The target is a LuxR family transcriptional regulator from Pseudomonadota.

Target sequence: MDRKRELKQQYKDTPRLMGVYRVVNKTTGRSLVEVGRDVNARLNRHLTELRFGKHPNRQLQADWNLLGAEAFDFELIEALKPLDKPDYDPEEDLELLLAMTLERSEFDKERLYNR

Starting nanobody (VHH), numbered sequentially along the chain: EVQLVESGGGLVQPGGSLRLSCAASGRTLSDRAMAWYRQAPGKGRELVAGISSDGSTNYADSVKGRFTISRDNAKNTLYLQMNSLRPEDTAVYYCAASQSSSYYIFLYNENFVLYWGQGTLVTVSS

In silico complex, binder last:
């Protein structure tokens, strides 16, 4: 039995989560906050980049290298429920949701990797 | 280093019950999602149940209503209560802890598994 193939099939059968997510440094609270149409794929990309030392955010990569994987969490902040229509494009709603999320006090400028 | 150690497996008759435990050491895992996976002979590993750090739970359809996942953060221990066991529940059961606080990210990709246990064998047979 091909384990990779079974896991990919489980992924395909599950509805995609879209919304606002973060990679958070639990030691400092500092976060990289983004939106995506497939939160799980986006977070997996971040994890892979950090593990291989190839993350494009230099400060995040440096903190990961110093503190280790144990210091970080990968989480959904807020899901976007898509409108029930066939031509729905969530882009504007995701951008609005991100903007509203970044207004929260826990995401002020010194608490973000987004620079 | 963090270790996950499963216990409570064994031989049980169809319709019986077992309770699996997974004791974590090396750090507290209350901030992480945790899950039980199983691997039957000749098959791939599959998710059985997951629990997020906030206590939210999810179950595979094949075990829903029969199995209950729970955790005791004071004991740093994950549990799986298995009732109404069937021969098709025969497998090695693995405890897992996630990089993420949420099972739904963990569910979709074993790449997010940070720690695996060694497994405990459950055999359901007459």
């Amino acid at each position: 039995m091909d384990r990779k193939r079974e896991l990919k099939q489980q992924y395909k059968d599950t509805p995609r989560l879209m919304g606002v997510y973060r990679v958070v440094n639990k030691t400092t609270g500092r976060s990289l906050v983004e939106v995506g149409r497939d939160v799980n794929a986006r977070l997996n990309r971040h994890l892979t980049e950090l593990r291989f030392g190839k993350h494009p955010n230099r400060q995040l990569q440096a903190d990961w290298n110093l503190l280790g994987a144990e210091a970080f969490d990968f989480e959904l902040i807020e899901a976007l429920k898509p409108l029930d229509k066939p031509d729905y494009d969530p882009e504007e709603d995701l951008e609005l949701l991100l903007a509203m999320t970044l207004e929260r006090s826990e995401f002020d400028k010194e608490r973000l990797y987004n620079r | 280093e963090v270790q996950l150690v499963e216990s409570g497996g064994g031989l049980v008759q169809p319709g019986g019950s077992l309770r699996l435990s997974c004791a974590a050491s090396g750090r507290t895992l209350s901030d992480r999602a945790m899950a039980w996976y199983r691997q039957a002979p000749g098959k791939g590993r599959e998710l059985v149940a997951g629990i997020s750090s906030d206590g939210s739970t999810n179950y595979a359809d094949s075990v829903k209503g029969r199995f209950t996942i729970s955790r005791d953060n004071a004991k740093n221990t994950l549990y799986l209560q298995m009732n109404s066991l069937r021969p098709e529940d025969t497998a090695v059961y693995y405890c897992a802890a996630s990089q993420s606080s949420s099972y739904y990210i963990f569910l979709y990709n074993e790449n997010f598994v940070l720690y695996w246990g060694q497994g405990t064998l459950v055999t359901v047979s007459s």

Every structure and binding outcome described here is a computational prediction, not a measurement.

## Mutant 1

In terms of binding, S100T+Y104S+N111E presumably makes the nanobody far inferior to the starting design, which remains the template for further substitutions. In the template, S100 hydrogen-bonds to the backbone of target F74, Y104 rests on target L17, and N111 hydrogen-bonds to target N44 and, through its backbone, R51. The mutant cannot be placed reliably on the target, so it is unclear which of these CDR3 changes matters.

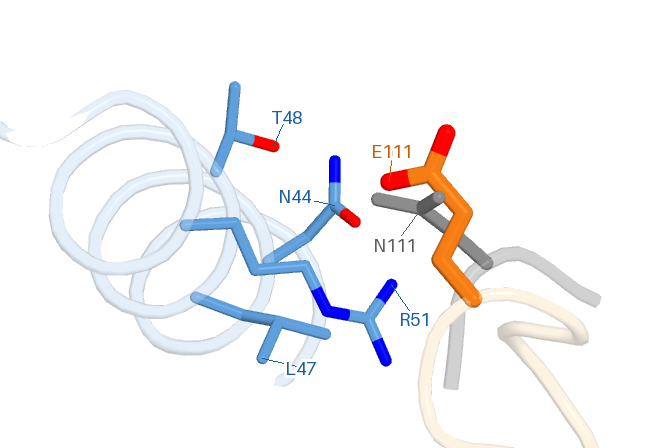
Binder N111E near target N44, L47, T48 and R51, with the old side chain gray, the new one orange and target residues blue. Throughout, dashed lines are the polar contacts of just the one model drawn; the text counts only contacts that most of the models share.

## Mutant 2

Y104E+F106N+N109Y is predicted to strengthen binding, and this mutant becomes the template. Y109 replaces a hydrogen bond to target N44 with packing across target Y11, N40 and N44. E104 gives up the packing on target L17 and, like N106, only grazes target N40. Elsewhere, binder Y37 reaches target L7, the backbone of binder L47 hydrogen-bonds to target Q10, and binder Y108 trades target N40 for Q10. The broad ring at 109 is a plausible source of the gain, though it is not tested alone.

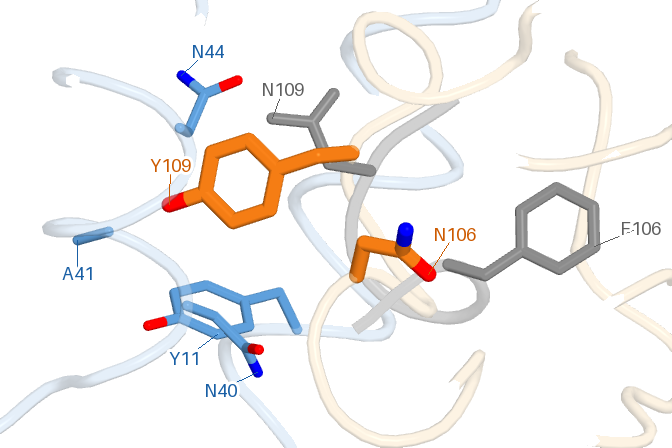
Binder N109Y and F106N beside target Y11, N40, A41 and N44.

## Mutant 3

Carrying D31E+S100G+Y109G, the nanobody is expected to bind far worse than the template. E31 keeps the charge of D31 but loses its salt bridge to target K26. G100 loses the hydrogen bond to the target F74 backbone, and G109 has no side chain to cover target Y11, N40 and N44. The glycines may also loosen CDR3.

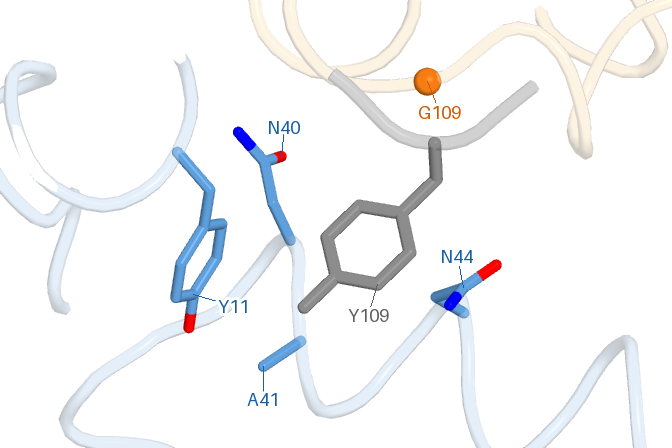
Binder Y109G with target Y11, N40, A41 and N44.

## Mutant 4

I105L+N106F+N111D, compared with the template, is predicted to reduce affinity sharply. Where I105 lies on target L43, L105 also reaches N40 and F74, while F106 finds no lasting partner. D111 keeps a backbone hydrogen bond to target R51 but loses the side-chain bonds to N44, T48 and R51. Aspartate lacks the donor group of asparagine, which may explain this. The salt bridge from binder R27 to target E70 also disappears.

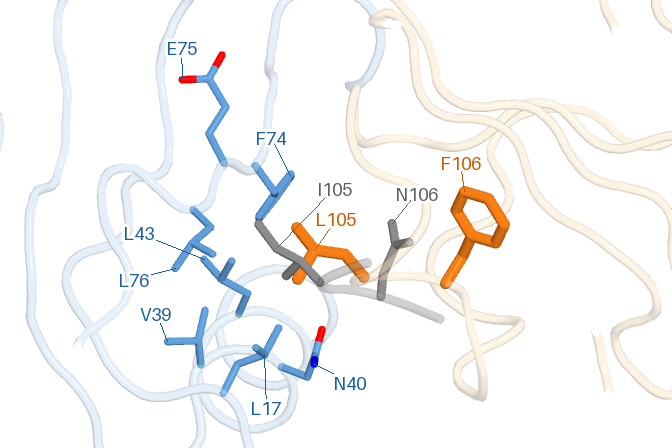
Binder I105L and N106F among target residues including L17, N40, L43 and F74.

## Mutant 5

Following D31E+Q99V+Y108L, modelled binding is reduced relative to the template. Q99 lies against target L47, A69 and F74 and hydrogen-bonds to the backbone of A69 and F72. Valine, short and nonpolar, retains only the F74 contact. L108 loses the packing on target Q10, Y11 and T14, and E31 again misses target K26, so each substitution removes something.

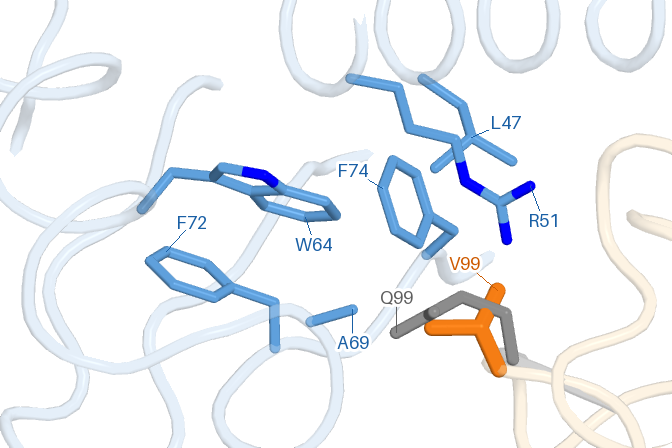
Binder Q99V with target L47, R51, W64, A69, F72 and F74.

## Mutant 6

Mutant: R27Q+S100I+Y115F; predicted classification: strongly affinity-reducing. Target E70 loses both its salbridge partner R27 and its hydrogen bond from binder Y115, as expected when a positive charge and a hydroxyl leave the binder. I100 rests against target F74 but no longer bonds to its backbone. The new packing, which includes binder L114 against target E70, apparently cannot replace these polar contacts.

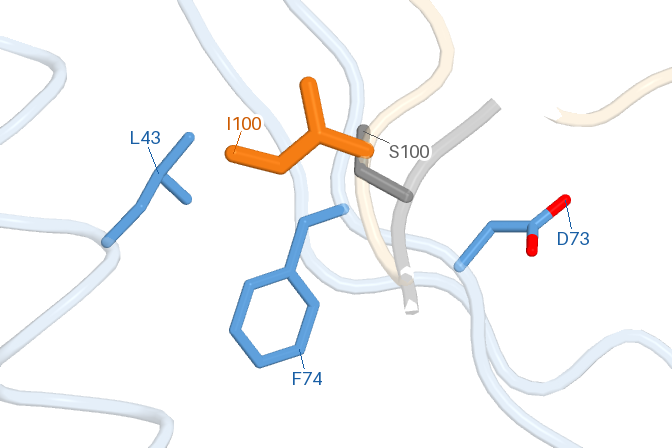
Binder S100I next to target L43, D73 and F74.

## Mutant 7

As a binder, the D31S+Q99R+Y108F mutant is predicted to be far inferior to the template. No dependable complex emerges, so only the old contacts offer clues. Serine at 31 removes the charge that pairs with target K26, and arginine at 99 may be repelled by nearby target R51. F108 keeps its ring and loses only the hydroxyl.

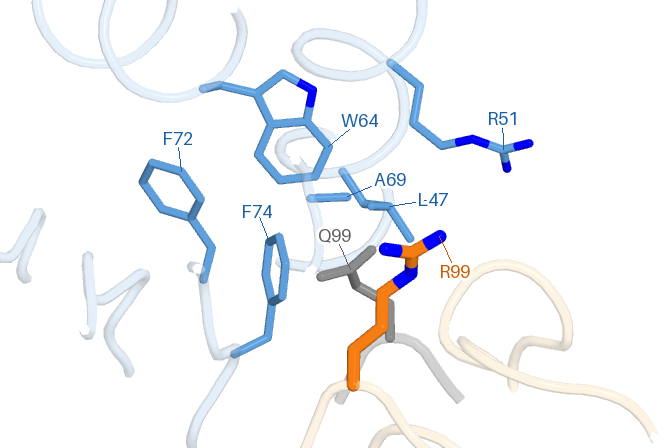
Binder Q99R with target L47, R51, W64, A69, F72 and F74.

## Mutant 8

Q99Y+I105P+N106F is predicted to strengthen binding greatly, and all three substitutions pass into the new template. Y99 gives up glutamine's hydrogen bonds to the target backbone but keeps the packing on target L47, A69 and F74, extends it to R51 and W64, and hydrogen-bonds to R51. A ring with a polar tip seems well suited to this largely hydrophobic patch bordered by an arginine.

P105 leaves target L43 and only brushes N40, while F106, the starting residue restored, has no stable contact. The contacts with target L7 and Q10 disappear, and binder Y108 returns to target N40. Y99 is the most visible explanation, but proline could also help by shaping the loop.

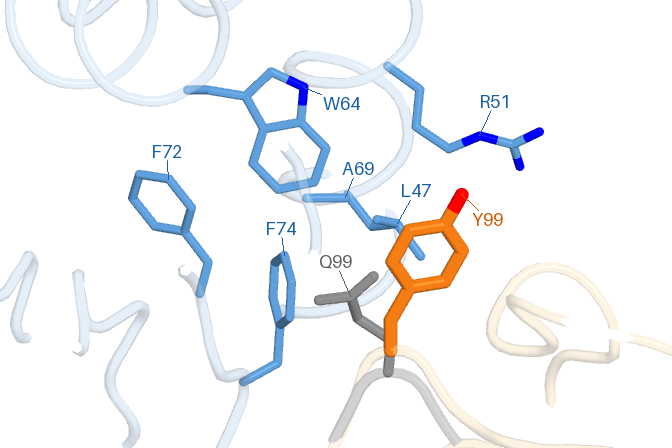
Binder Q99Y with target L47, R51, W64, A69, F72 and F74.

## Mutant 9

Carrying E104R+F112Y+L114F, the nanobody is expected to bind far worse than the new template, and its position on the target becomes uncertain. In the template, F112 sits among target L43, N44, L47 and F74, where an added hydroxyl may be hard to bury. E104 and L114 make only glancing contact, but the charge reversal or extra bulk could also contribute.

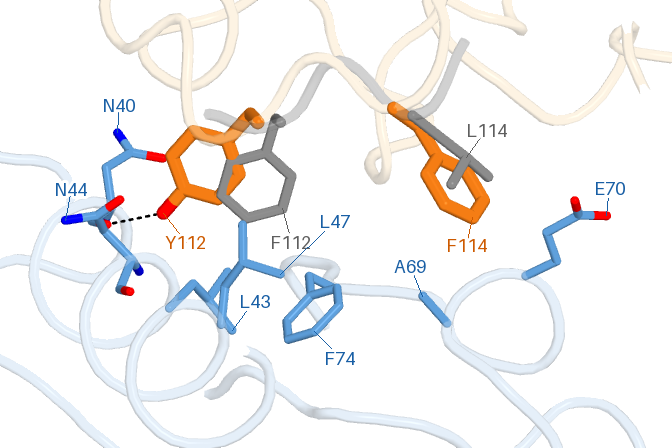
Binder F112Y and L114F near target residues including L43, N44, L47, E70 and F74.

## Mutant 10

Y99R+S100T+Y109S, compared with the template, is predicted to reduce affinity severely. It removes the ring at 99 from the patch around target W64, and the ring at 109 from target N40, A41 and N44. Losing both packing surfaces is a likely cause, though the mutant yields no trustworthy arrangement in which to check this or the effect of T100.

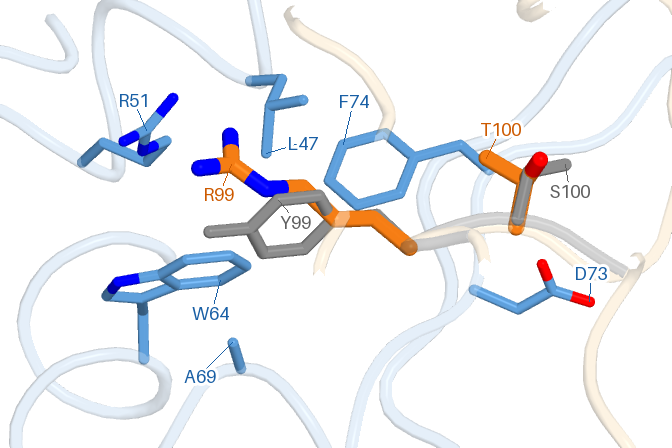
Binder Y99R and S100T laid onto the template's pose, with target L47, R51, W64, A69, D73 and F74.

## Mutant 11

Following R32L+E104Q+Y109L, computed binding falls far below that of the template, with no well-defined complex. Binder R32 sits close to target K26, so removing its positive charge might look helpful. However, it also hydrogen-bonds to the backbone of target E70 and F72, which a leucine side chain cannot do. L109 may also cover the target helix less well than a flat ring.

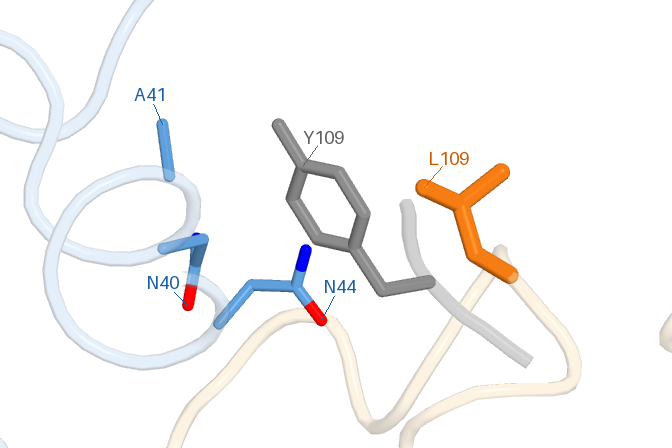
Binder Y109L laid onto the template's pose beside target N40, A41 and N44.

## Mutant 12

Mutant: Y108E+Y109T+F112H; predicted classification: strongly affinity-reducing. In the template, these aromatic residues together cover target N40, A41, L43, N44, L47 and F74. Smaller or more polar replacements probably cover that surface poorly, although the mutant's placement is too uncertain to show new contacts.

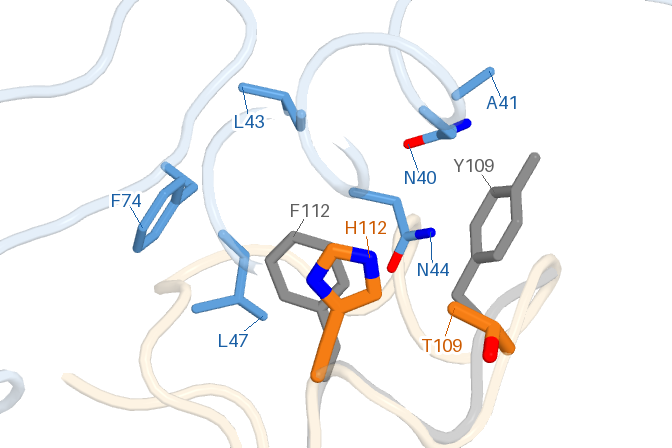
Binder F112H and Y109T laid onto the template's pose, with target N40, A41, L43, N44, L47 and F74.

## Mutant 13

In terms of predicted binding, R32S+Y99F+S101Q makes the nanobody far inferior to the template. F99 lacks the hydroxyl for bonding to target R51, S32 is probably too short to reach the target backbone, and Q101 may disturb the hydrogen bonds that S101 makes with target D73. With no reliable structure and three simultaneous changes, the value of the Y99 hydroxyl remains open.

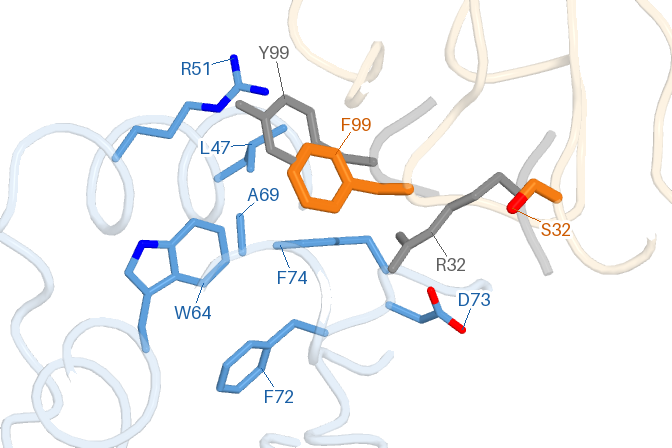
Binder Y99F and R32S near target residues including R51, W64, F72, D73 and F74.

## Mutant 14

Y109H+N111F+Y115L is predicted to weaken binding greatly relative to the template, leaving no clear binding mode. Phenylalanine cannot reproduce the hydrogen bonds from binder N111 to target N44, T48 and R51, nor leucine the one from binder Y115 to target E70. These losses plausibly combine with reduced packing from the smaller ring at 109.

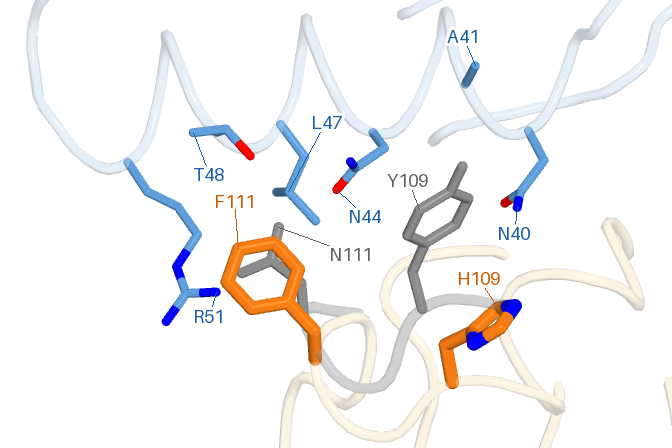
Binder N111F and Y109H with target N40, A41, N44, L47, T48 and R51.

## Mutant 15

Carrying Y99K+S101G+P105I, the nanobody is expected to bind far worse than the template and settles into no convincing position. K99 replaces a well-packed ring with a flexible positive side chain near target R51, and G101 has no hydroxyl to offer target D73. Either could explain the decline, so the return to I105 says little about the worth of proline.

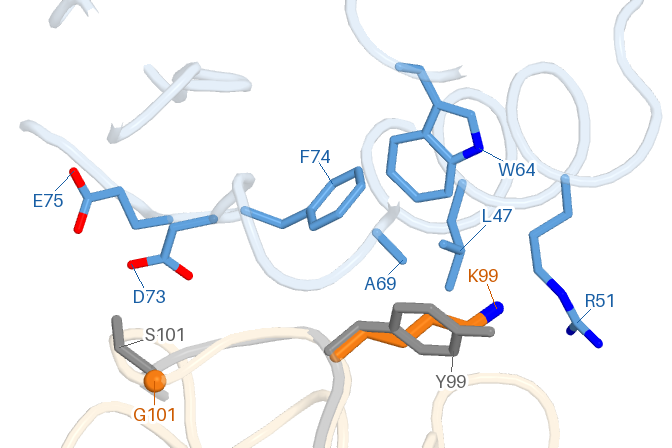
Binder Y99K and S101G laid onto the template's pose, near target residues including R51, W64, D73 and F74.

## Mutant 16

S100T+N111D+Y115H, compared with the template, is predicted to reduce affinity sharply. H115 preserves the hydrogen bond to target E70. T100 still lies on target F74 but loses the bond to its backbone, and D111 only skims the target N44, T48 and R51 that asparagine bonds to. Even these conservative changes break hydrogen bonds, suggesting that positions 100 and 111 depend on precise geometry and chemistry.

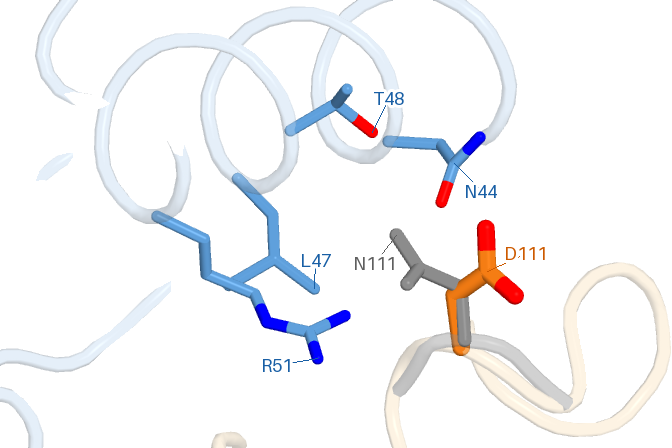
Binder N111D facing target N44, L47, T48 and R51.

## Mutant 17

Following Y99Q+Y103W+Y109N, modelled binding is greatly reduced from that of the template. Q99 regains its hydrogen bonds to the target A69 and F72 backbone, and N109 its bond to target N44, but the broad packing of both tyrosines is gone. Binder R32, Y108 and N111 also lose contacts, while position 103 has no stable partner before or after. Since E104 and P105 are still present, the result supports the tyrosines as contributors to the earlier gains, without separating them or excluding an effect of W103.

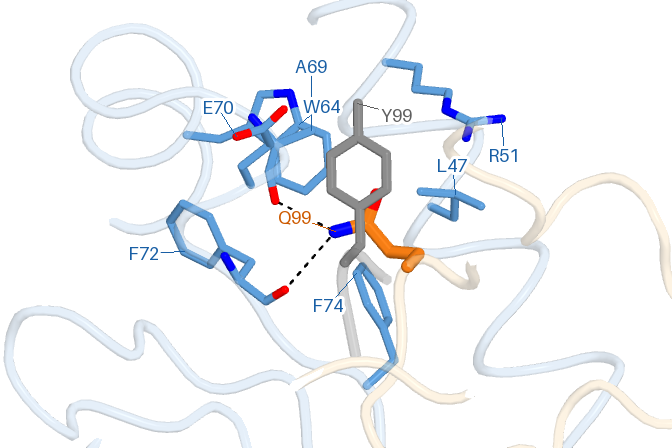
Binder Y99Q near target residues including L47, R51, W64, A69, F72 and F74.

## Mutant 18

Mutant: D31S+S100L+E104S; predicted classification: strongly affinity-reducing. S31 cannot form the salt bridge to target K26, and L100 puts bulk where a small hydroxyl meets the target F74 backbone. E104 has little direct contact to lose. These readings rest on the template, since the mutant gives no credible complex.

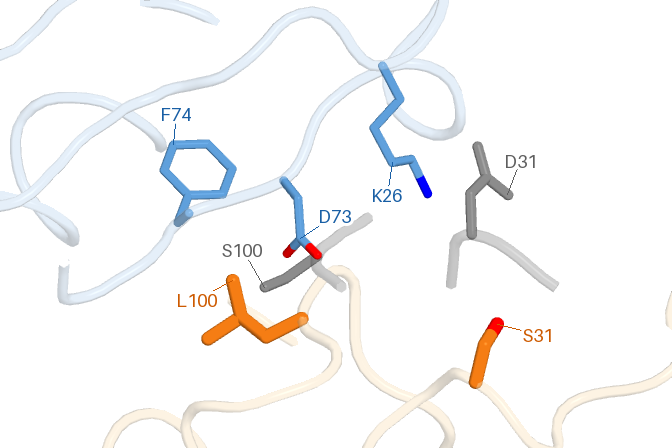
Binder S100L and D31S with target K26, D73 and F74.

## Final design and target preferences

The best design overall is mutant 8, predicted to bind far better than the start. It carries Q99Y+Y104E+I105P+N109Y, with position 106 back to phenylalanine, and its interface is modelled with confidence.

Final sequence: EVQLVESGGGLVQPGGSLRLSCAASGRTLSDRAMAWYRQAPGKGRELVAGISSDGSTNYADSVKGRFTISRDNAKNTLYLQMNSLRPEDTAVYYCAASYSSSYEPFLYYENFVLYWGQGTLVTVSS

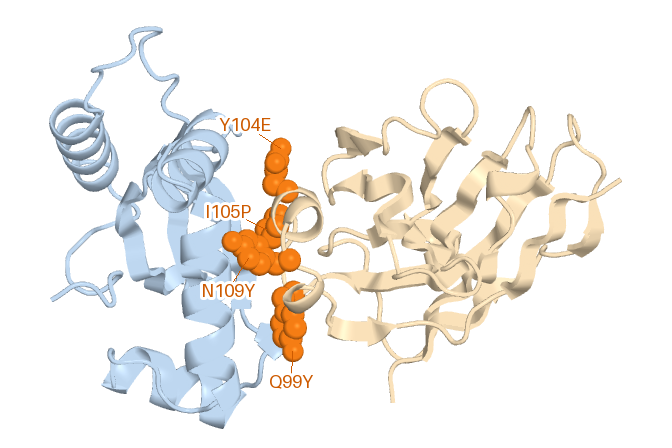
The whole final complex, with the target pale blue, the binder pale orange and the side chains that differ from the start as orange spheres.

The predictions favor aromatic side chains at three CDR3 positions. Binder Y99 covers target L47, R51, W64, A69 and F74, binder Y109 lies along the target helix at N40, A41 and N44, and binder F112 spans target L43, N44, L47 and F74. Binder positions 103 to 106 make little direct contact in the final design, so their preferences remain unsettled.

Around the rings, the favored designs keep closely matched polar groups: serines at 100 and 101 for the target strand at D73 and F74, and a neutral amide at 111 for target N44, T48 and R51. Binder R27 and Y115 offer a positive charge and a hydrogen bond to target E70, binder D31 pairs with target K26, and binder R32 reaches the target backbone at E70 and F72.

Because substitutions always come in groups, each single-position preference is an inference. With that limit, the predictions argue against small or positive residues at 99, replacing the tyrosine at 109, more polar rings at 112, acidic or bulky residues at 111, enlarging or removing the serine side chains at 100 and 101, and lengthening or neutralizing D31.